Interviewer: What are the target and the starting binder?

Designer: The target is a DUF4440 domain-containing protein from Xanthomonadales. The structures and the binding outcomes here are all computed, so a laboratory test could disagree with them.

Target sequence: MTAAECAVWQRELGFSDSVANHDAKAFAAYLHPGAVFIDDGGVARGAPAVIAKWAPLVRGDGVRLRWHPERVVIGGDPDTALSMGPYWFDDPKQTAEPRFRVGRFISTWKRDRHGVWHVLFDGGGGSQPQPATTEQMLALQAKLPKTCAP
Starting binder sequence: MSEALRKKLLSLSEEVRRDLAAVAKKYLELYKRNPEAQNNQAVHERMVAEIFDVVDKHIKDEDELNNAYGILMEQTYDAGEDELREVIEVLESN

Modelled complex:
Amino acid sequence: MTAAECAVWQRELGFSDSVANHDAKAFAAYLHPGAVFIDDGGVARGAPAVIAKWAPLVRGDGVRLRWHPERVVIGGDPDTALSMGPYWFDDPKQTAEPRFRVGRFISTWKRDRHGVWHVLFDGGGGSQPQPATTEQMLALQAKLPKTCAP
Amino acid sequence: MSEALRKKLLSLSEEVRRDLAAVAKKYLELYKRNPEAQNNQAVHERMVAEIFDVVDKHIKDEDELNNAYGILMEQTYDAGEDELREVIEVLESN
């Protein structure tokens, strides 16, 4: 991974952590002002719409959503990056296995004039999330890269 | 600046606009003294944090605060010296 790709990898981790920490302020700061987020419920266009749509997830209402970057690539435009990896969610009120659902995300990041990367596009990898047990989730997490090396 | 962003900034309270303008002026003066500062990631992140703190201080309703963060992302994205001059003029109008 190049230094620029590692910077995006770190930004994606921080973006996931903003949700994990219920930090609406941090969450908003990761967004490109023209961000477009796509899921089964439709399309949110612009940072205000994304913030409003994700507010329950950020608060921790109902399901817990987490994700982790597995791979970041930068192509012919040095200021545009693609990030991808697993996401998972559960309802903490559910105790029966399989209690998790696992899918894959794809996000696009844009670097501004200041060198700051913001998420521009975000969505799933096109497949429905699949059920997973707690044991399967721990095994998945154990295999994820914990750091990036330029 | 877009007419849409101008209207959004003018919709903020006079107190919020005054405090936002003060932060923008602080960073405008920094950029005038050191033009390379406007291309520095750490400096920009500090400015964004200070601007967000203004609305945190004044806005207590969660939906209103979240909306303000979105406006402030529009205001601060790619914002250098020229952008800050324009923002200050808008915030201090009226």

Interviewer: The first design puts tyrosine in place of Gln41, glutamate in place of Asp56 and lysine in place of Glu74. Affinity-enhancing, affinity-reducing or affinity-neutral?

Designer: In the template, the binder's Gln41 pairs backbone to backbone with the target's His114 and rests on Val116. Asp56 forms a salt bridge with Lys25, and Glu74 lies against Pro33. The prediction is affinity-reducing, so the template stands. Tyr41 keeps the pairing and also reaches Gly115, Glu56 keeps its salt bridge, and Lys74 stays on Pro33. However, the binder's Gln38 and Asn39 lose their contacts with Arg113, which may be part of the cost. The three mutations can't be separated.

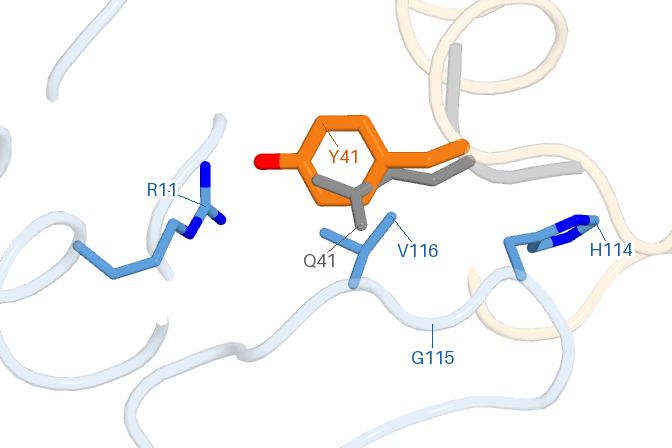
Tyrosine in place of Gln41 (old side chain gray, new one orange), with the target's Arg11, His114, Gly115 and Val116 in blue. Here and below, any dashes link polar atoms that lie close in one sampled model; the text counts only contacts that most of the models share.

Interviewer: Next, leucine in place of Gln38, glutamate in place of His44, lysine in place of Glu64 and aspartate in place of Glu74. Gain, loss or no change?

Designer: Gln38 packs against Arg113 and its backbone bonds to His114. His44 hydrogen-bonds to His114, Glu64 has no steady target contact, and Glu74 sits on Pro33. A gain is predicted, and this design becomes the template. Glu44 keeps the bond to His114 and adds Val116, despite lying near the like-charged Asp112. Leu38 makes only light contact, and Asp74 stays on Pro33. An acid beside histidine is a plausible help, but four mutations came together.

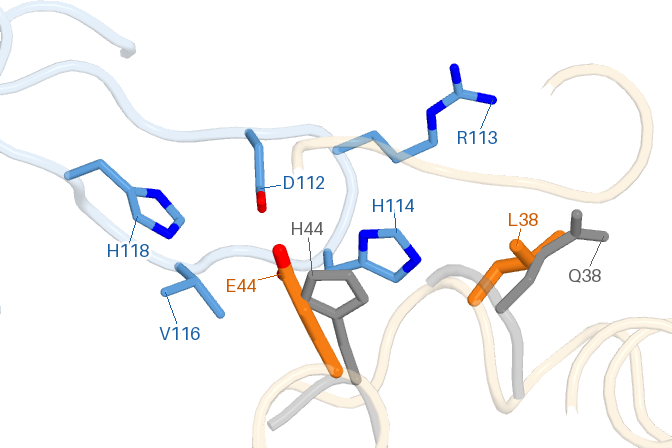
Leucine in place of Gln38 and glutamate in place of His44, near the target's Asp112, Arg113, His114, Val116 and His118.

Interviewer: From that template, asparagine replaces Leu38, leucine replaces Phe52 and valine replaces Ala79. Keep it or drop it?

Designer: Leu38 grazes Arg113 and His114. Phe52, on helix 4, covers Lys25, Ala28 and Ala29, and Ala79 bonds to His114 through its backbone. Drop it; predicted binding suffers badly. The model finds no placement it trusts, so the new contacts can't be read. Losing phenylalanine's wholly apolar ring may contribute, though nothing here isolates it.

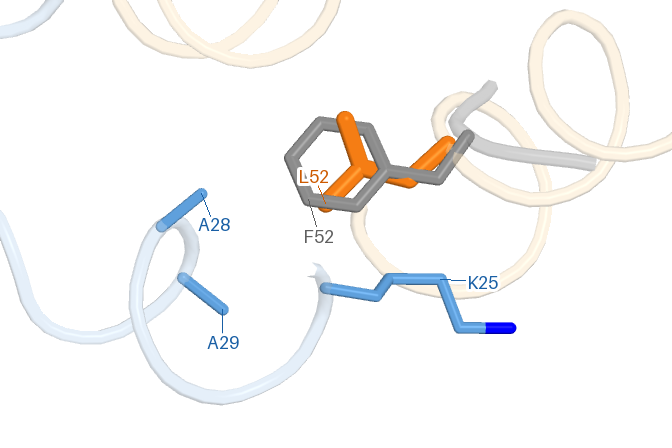
Leucine in place of Phe52, beside the target's Lys25, Ala28 and Ala29.

Interviewer: Now a single mutation on the same template: valine in place of Gln75. Is affinity expected to increase?

Designer: Gln75 is on helix 5, with no steady contact to the target. Yes, an increase is predicted, and Val75 joins the template. Valine doesn't touch the target either, so the contacts leave the gain unexplained.

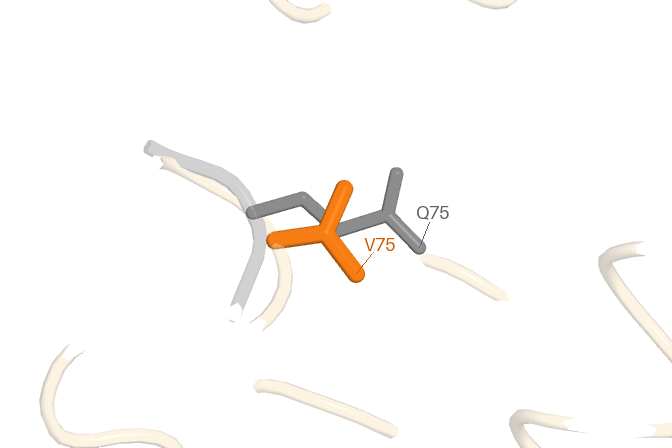
Valine in place of Gln75, with no target residue close enough to be drawn.

Interviewer: Then aspartate in place of Asn39, proline in place of Gln41, isoleucine in place of Asn67 and valine in place of Ala79. How would you class that set?

Designer: Asn39 lightly touches Arg113 and His114. Gln41 has its backbone pairing with His114 and packs on Gly115 and Val116. Asn67 brushes Pro48, and Ala79 bonds to His114 through its backbone. The set is predicted to be strongly affinity-reducing, and the template is unchanged. Pro41 keeps only Val116, and Ile67 has no steady contact. Asp39 still touches lightly, and Val79 keeps its backbone bond. Proline tends to disrupt helices, so it is a reasonable suspect, but not a proven one.

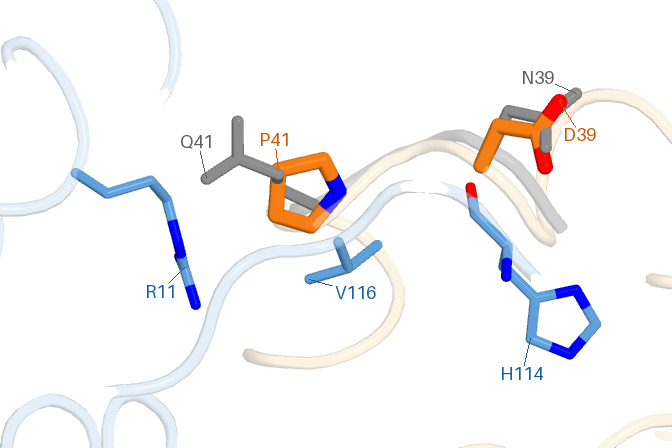
Aspartate in place of Asn39 and proline in place of Gln41, with the old binder laid onto the new pose, near the target's Arg11, His114 and Val116.

Interviewer: What about aspartate in place of Glu45, alone? Gain, loss or no change?

Designer: Glu45 only skims the target's Arg11. No change is predicted, and the template stays. Asp45 skims Val116 instead. Swapping one acid for another at so slight a contact plausibly matters little.

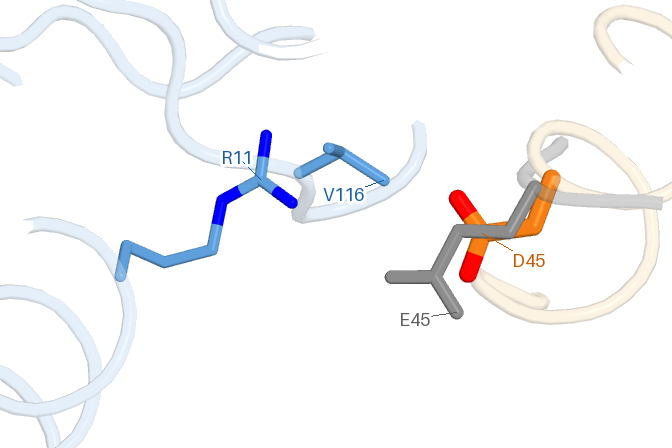
Aspartate in place of Glu45, near the target's Arg11 and Val116.

Interviewer: The next design has methionine in place of Leu38, tyrosine in place of Glu44, phenylalanine in place of Asp56 and methionine in place of Ala79. Would you keep it?

Designer: Leu38 lightly touches Arg113 and His114, while Glu44 packs on His114 and Val116. Asp56 has its salt bridge with Lys25, and Ala79 its backbone bond to His114. Drop it; a large loss is predicted, again without a reliable pose. Phenylalanine has no charge to pair with Lys25, which may be one factor among the four.

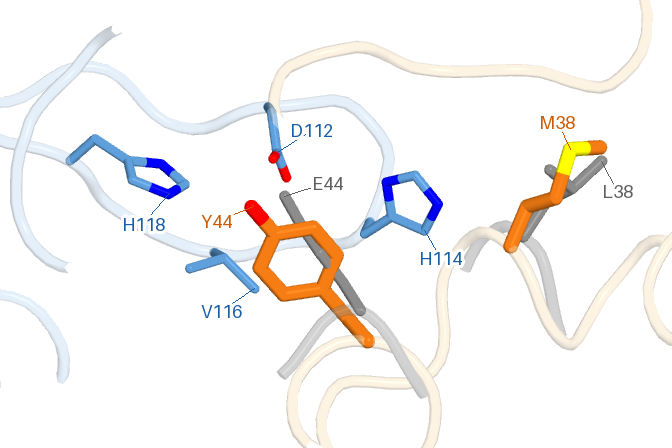
Methionine in place of Leu38 and tyrosine in place of Glu44, laid onto the earlier design's pose, near the target's Asp112, His114, Val116 and His118.

Interviewer: Glycine in place of Asp61, by itself. Should affinity rise?

Designer: Asp61 sits in a loop between helices 4 and 5, without steady target contact. No; a large decrease is predicted, and the pose is no longer trustworthy. The template stays. Contacts can't explain this, but glycine is very flexible and may loosen the loop.

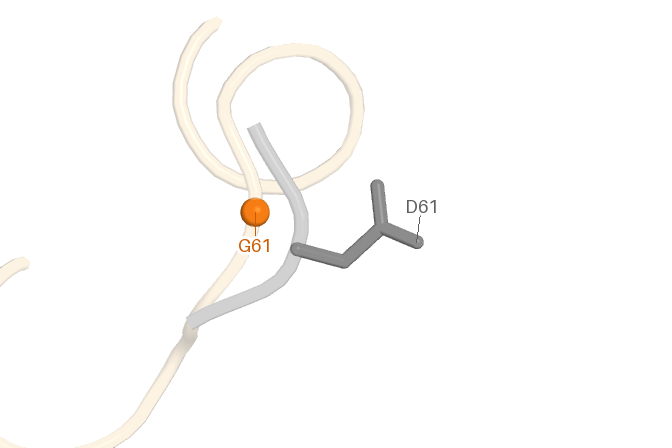
Glycine in place of Asp61, laid onto the earlier design's pose, with no target residue close enough to be drawn.

Interviewer: Another single mutation: tyrosine in place of Asn39. Enhancing, reducing or neutral?

Designer: Asn39 makes light contact with Arg113 and His114. Affinity-enhancing, by prediction, so Tyr39 enters the template. Tyrosine's own contacts stay light. Around it, Leu38 now packs on Arg113, and Asp78 gains a backbone bond to Asp112. The larger aromatic side chain may help settle its neighbors.

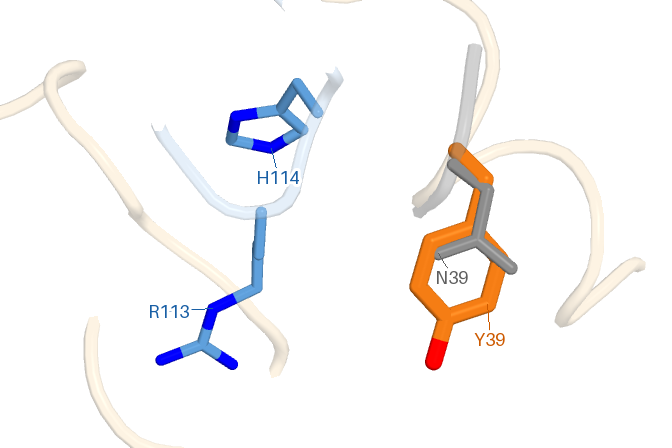
Tyrosine in place of Asn39, near the target's Arg113 and His114.

Interviewer: On that template, alanine replaces Phe52, lysine replaces Asn66 and asparagine replaces Asp78. Gain or loss?

Designer: Phe52 covers Lys25, Ala28 and Ala29, and Asn66 rests on Ile51. Asp78 packs on Asp112 and Arg113, with a salt bridge to Arg113 and hydrogen bonds around it. A large loss is predicted, with no dependable pose, and the template holds. Asparagine is neutral and can't replace the salt bridge, a likely but unisolated cost.

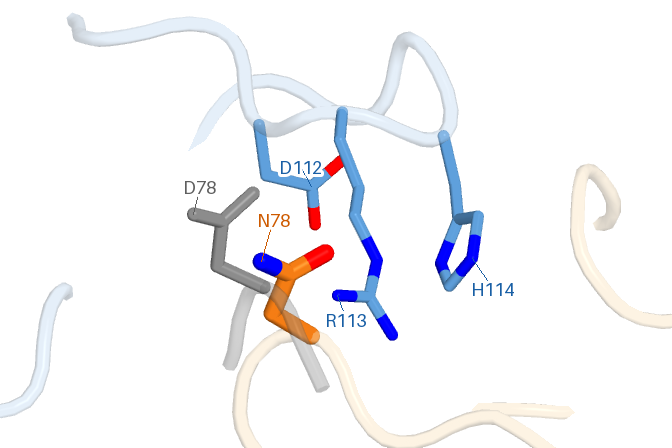
Asparagine in place of Asp78, near the target's Asp112, Arg113 and His114.

Interviewer: Then glutamate in place of Tyr31, valine in place of Leu38, isoleucine in place of Asp56 and phenylalanine in place of Ala79. Keep or drop?

Designer: Tyr31 brushes His114, Leu38 packs on Arg113 and His114, Asp56 pairs with Lys25, and Ala79's backbone bonds to His114. Drop it; predicted binding falls far, and the model offers no clear pose. Isoleucine, being uncharged, can't pair with Lys25, but the blame can't be divided.

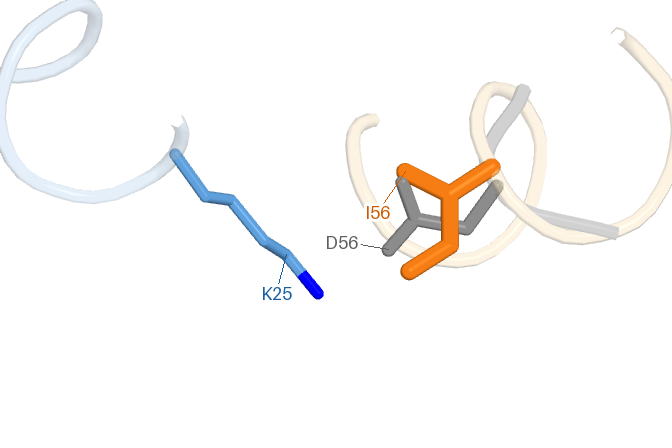
Isoleucine in place of Asp56, laid onto the earlier design's pose, near the target's Lys25.

Interviewer: Threonine in place of Glu44, aspartate in place of Glu45 and tyrosine in place of Phe52. Is an increase expected?

Designer: Glu44 packs on His114 and Val116, Glu45 has no steady contact in this template, and Phe52 covers Lys25, Ala28 and Ala29. No; a large decrease is predicted, and the template remains. Thr44 hydrogen-bonds to His114 but leaves Val116. Tyr52 loses Ala28, and nearby Met73 leaves both alanines. Tyrosine's polar hydroxyl may suit this greasy patch less well, though Thr44 could also contribute.

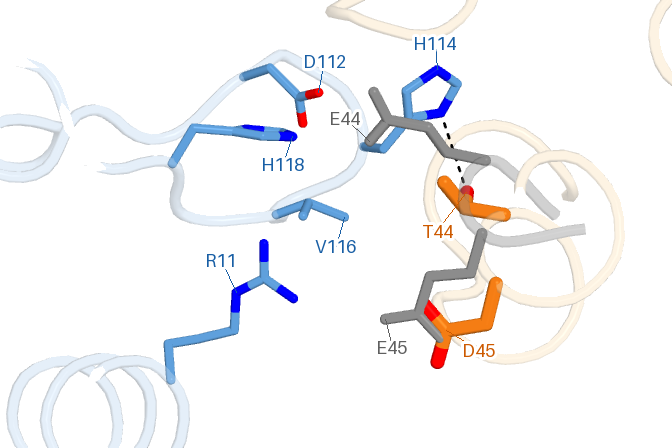
Threonine in place of Glu44 and aspartate in place of Glu45, near the target's Arg11, Asp112, His114, Val116 and His118.

Interviewer: Serine in place of Leu38, proline in place of Gln41 and phenylalanine in place of Asn66. Which category?

Designer: Leu38 packs on Arg113 and His114. Gln41's side chain bonds to Gly115's backbone and packs on Gly115 and Val116, while Asn66 rests on Ile51. Strongly affinity-reducing, the model predicts, so nothing carries forward. Ser38 bonds to Arg113 and Phe66 adds Ala24, but Pro41 touches only His114, and Asp78 loses its salt bridge with Arg113. Proline's poor fit in a helix is again a possible cause.

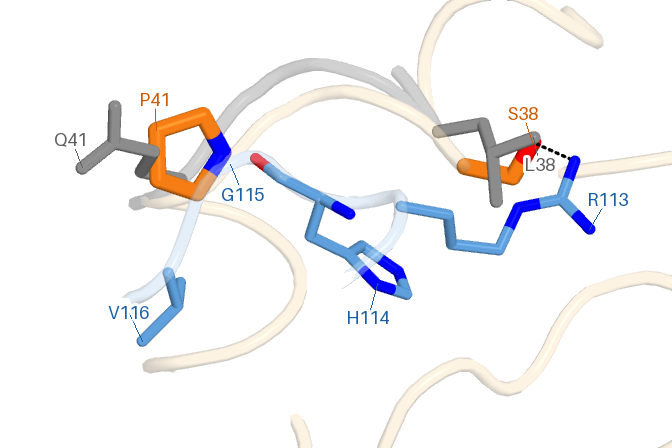
Serine in place of Leu38 and proline in place of Gln41, near the target's Arg113, His114, Gly115 and Val116.

Interviewer: Valine in place of Ile71, alone. Gain, loss or no change?

Designer: Ile71 packs on Pro48. No change is predicted, and the template stays as it is. Valine touches Pro48 more lightly, but it is also apolar and only slightly smaller, which may be why little shifts.

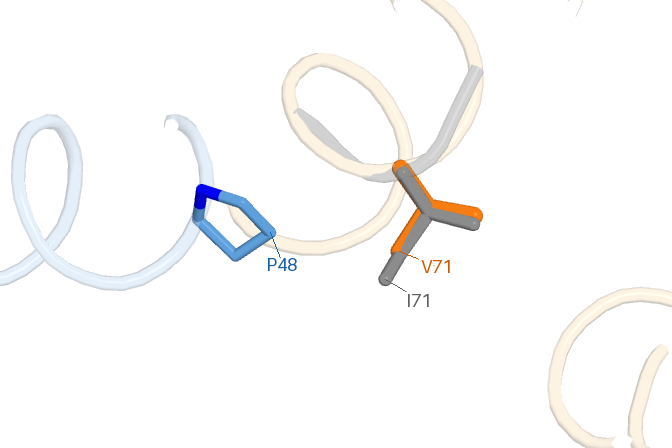
Valine in place of Ile71, near the target's Pro48.

Interviewer: Arginine in place of Lys7, histidine in place of Asn67 and valine in place of Thr76. Keep it or drop it?

Designer: Lys7 has no steady contact, Asn67 grazes Pro48, and Thr76 grazes His114. Keep it; binding is predicted to improve, and this is the new template. His67 now packs on Pro48, and Gln41 regains its backbone pairing with His114. Arg7 and Val76 have no steady contact, and Ala79's backbone bond is lost. Histidine's larger ring may cover Pro48 better, but the gain belongs to the set.

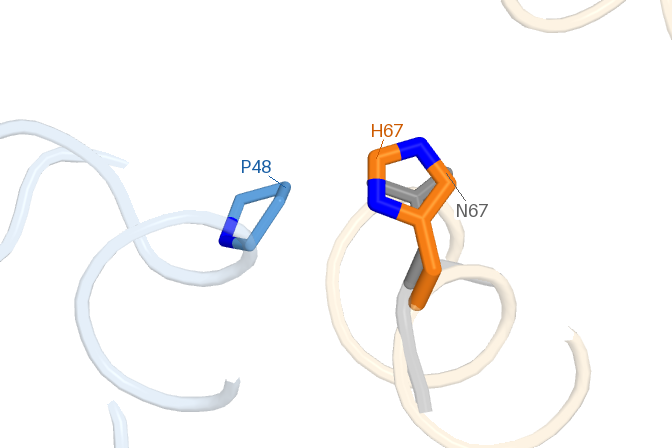
Histidine in place of Asn67, near the target's Pro48.

Interviewer: From there, glutamine in place of Leu38, histidine in place of Asn40 and valine in place of Glu44. Is affinity expected to go up?

Designer: Leu38 packs on Arg113 and bonds to His114 through its backbone. Asn40 brushes His114, and Glu44 hydrogen-bonds to His114 while packing on it and Val116. No; a large decrease is predicted, and the template stands. Gln38 gains a side-chain bond to His114 but leaves Arg113, His40 has no steady contact, and Val44 keeps only Val116. Gln41 loses its hydrogen bonds too. Valine's side chain can't hydrogen-bond, which may matter here.

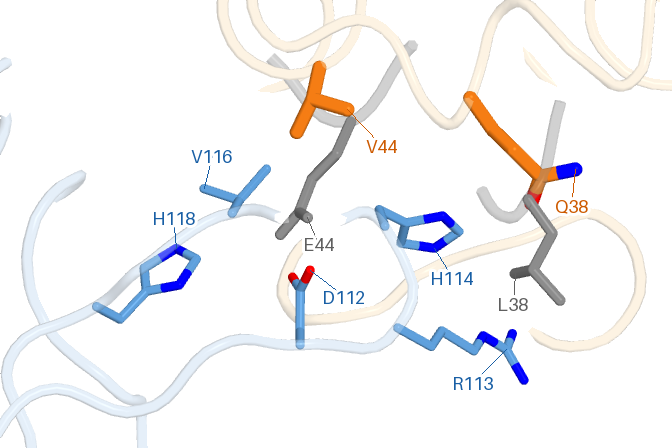
Glutamine in place of Leu38 and valine in place of Glu44, near the target's Asp112, Arg113, His114, Val116 and His118.

Interviewer: Methionine in place of both Ala37 and Leu38, arginine in place of Asn40 and aspartate in place of Asn66. Enhancing, reducing or neutral?

Designer: Ala37 and Asn40 lightly touch His114, Leu38 has its contacts with Arg113 and His114, and Asn66 grazes Ala24 and Ile51. Affinity-reducing is the prediction, so the template is kept. Yet Met38 holds the old contacts, Met37 and Arg40 still touch lightly, and Asp66 gains a salt bridge with Arg59. The contacts don't explain the loss.

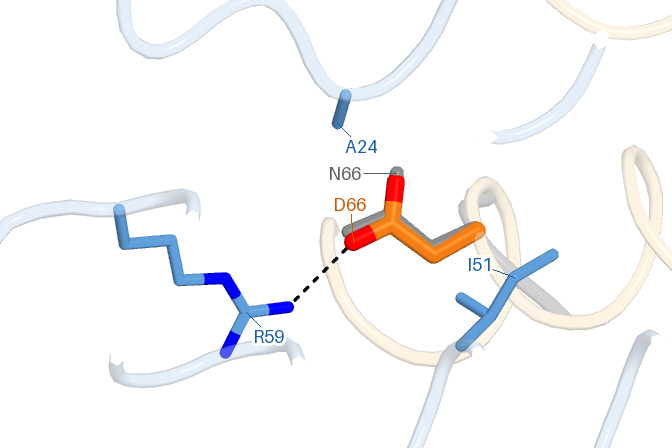
Aspartate in place of Asn66, near the target's Ala24, Ile51 and Arg59.

Interviewer: Arginine in place of Leu38, glutamine in place of Phe52, glutamate in place of Asp56 and isoleucine in place of Tyr77. Gain or loss?

Designer: Leu38 and Phe52 have their usual contacts, and Asp56 pairs with Lys25. Tyr77 hydrogen-bonds to His32 and packs on His32, Pro33, Asp112 and His118. A loss is predicted, and the template survives. The binder sits differently: Arg38 and Glu56 lose steady contact, Gln52 moves to Arg45, Pro48 and Ala49, and Ile77 lands on Ala24, Ala28 and Ile51. Isoleucine can't replace tyrosine's hydrogen bond, a possible contributor.

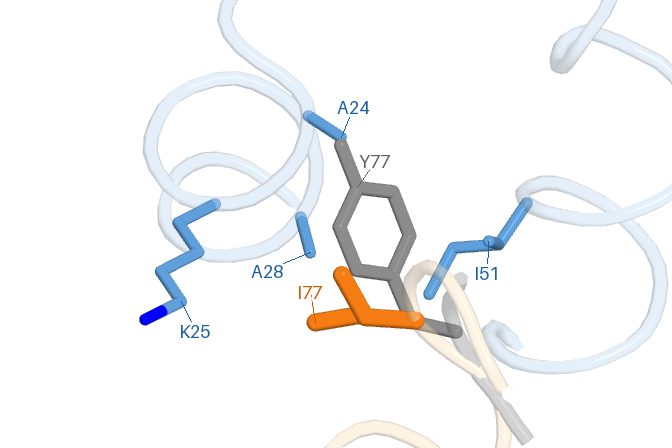
Isoleucine in place of Tyr77, with the old binder laid onto the new pose, near the target's Ala24, Lys25, Ala28 and Ile51.

Interviewer: So which design is best overall?

Designer: The one that brought in Arg7, His67 and Val76, on top of the earlier gains. It is predicted to bind far better than the start.

Best binder sequence: MSEALRRKLLSLSEEVRRDLAAVAKKYLELYKRNPEALYNQAVEERMVAEIFDVVDKHIKDEDKLNHAYGILMDVVYDAGEDELREVIEVLESN

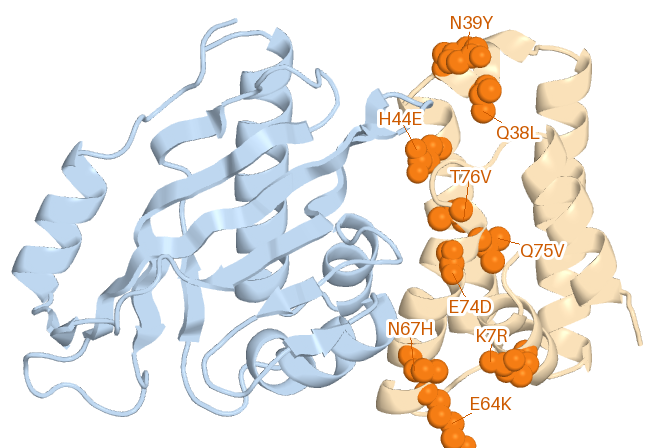
The whole final complex, with the target pale blue, the binder pale orange and the side chains that differ from the start shown as orange spheres.

Interviewer: What does this target want from a binder?

Designer: The predictions favor an apolar aromatic at position 52, over the target's Lys25, Ala28 and Ala29. Every design that changes Phe52, even to tyrosine, is predicted to lose, though always alongside other mutations. Nearby, they favor aspartate at 53 and 56, facing Lys25. Replacing Asp56 never helps, even with glutamate, but that too is never tested alone.

Around Arg113 and His114, they favor leucine at 38, tyrosine at 39, glutamate at 44 and aspartate at 78. Of these, only Tyr39 has a gain of its own. Gln41 is best left alone: both designs with proline there fall far, and the one with tyrosine also loses. Tyr77 suits the pocket of His32, Pro33, Asp112 and His118, and His67 is a promising cover for Pro48.

Positions away from the target count as well. Val75 helps by itself, while glycine at 61 is severely harmful by itself. By contrast, small like-for-like swaps at 45 and 71 change little. Finally, extra contacts are no guarantee: the design that gained salt bridges to Arg59 is still predicted to bind worse.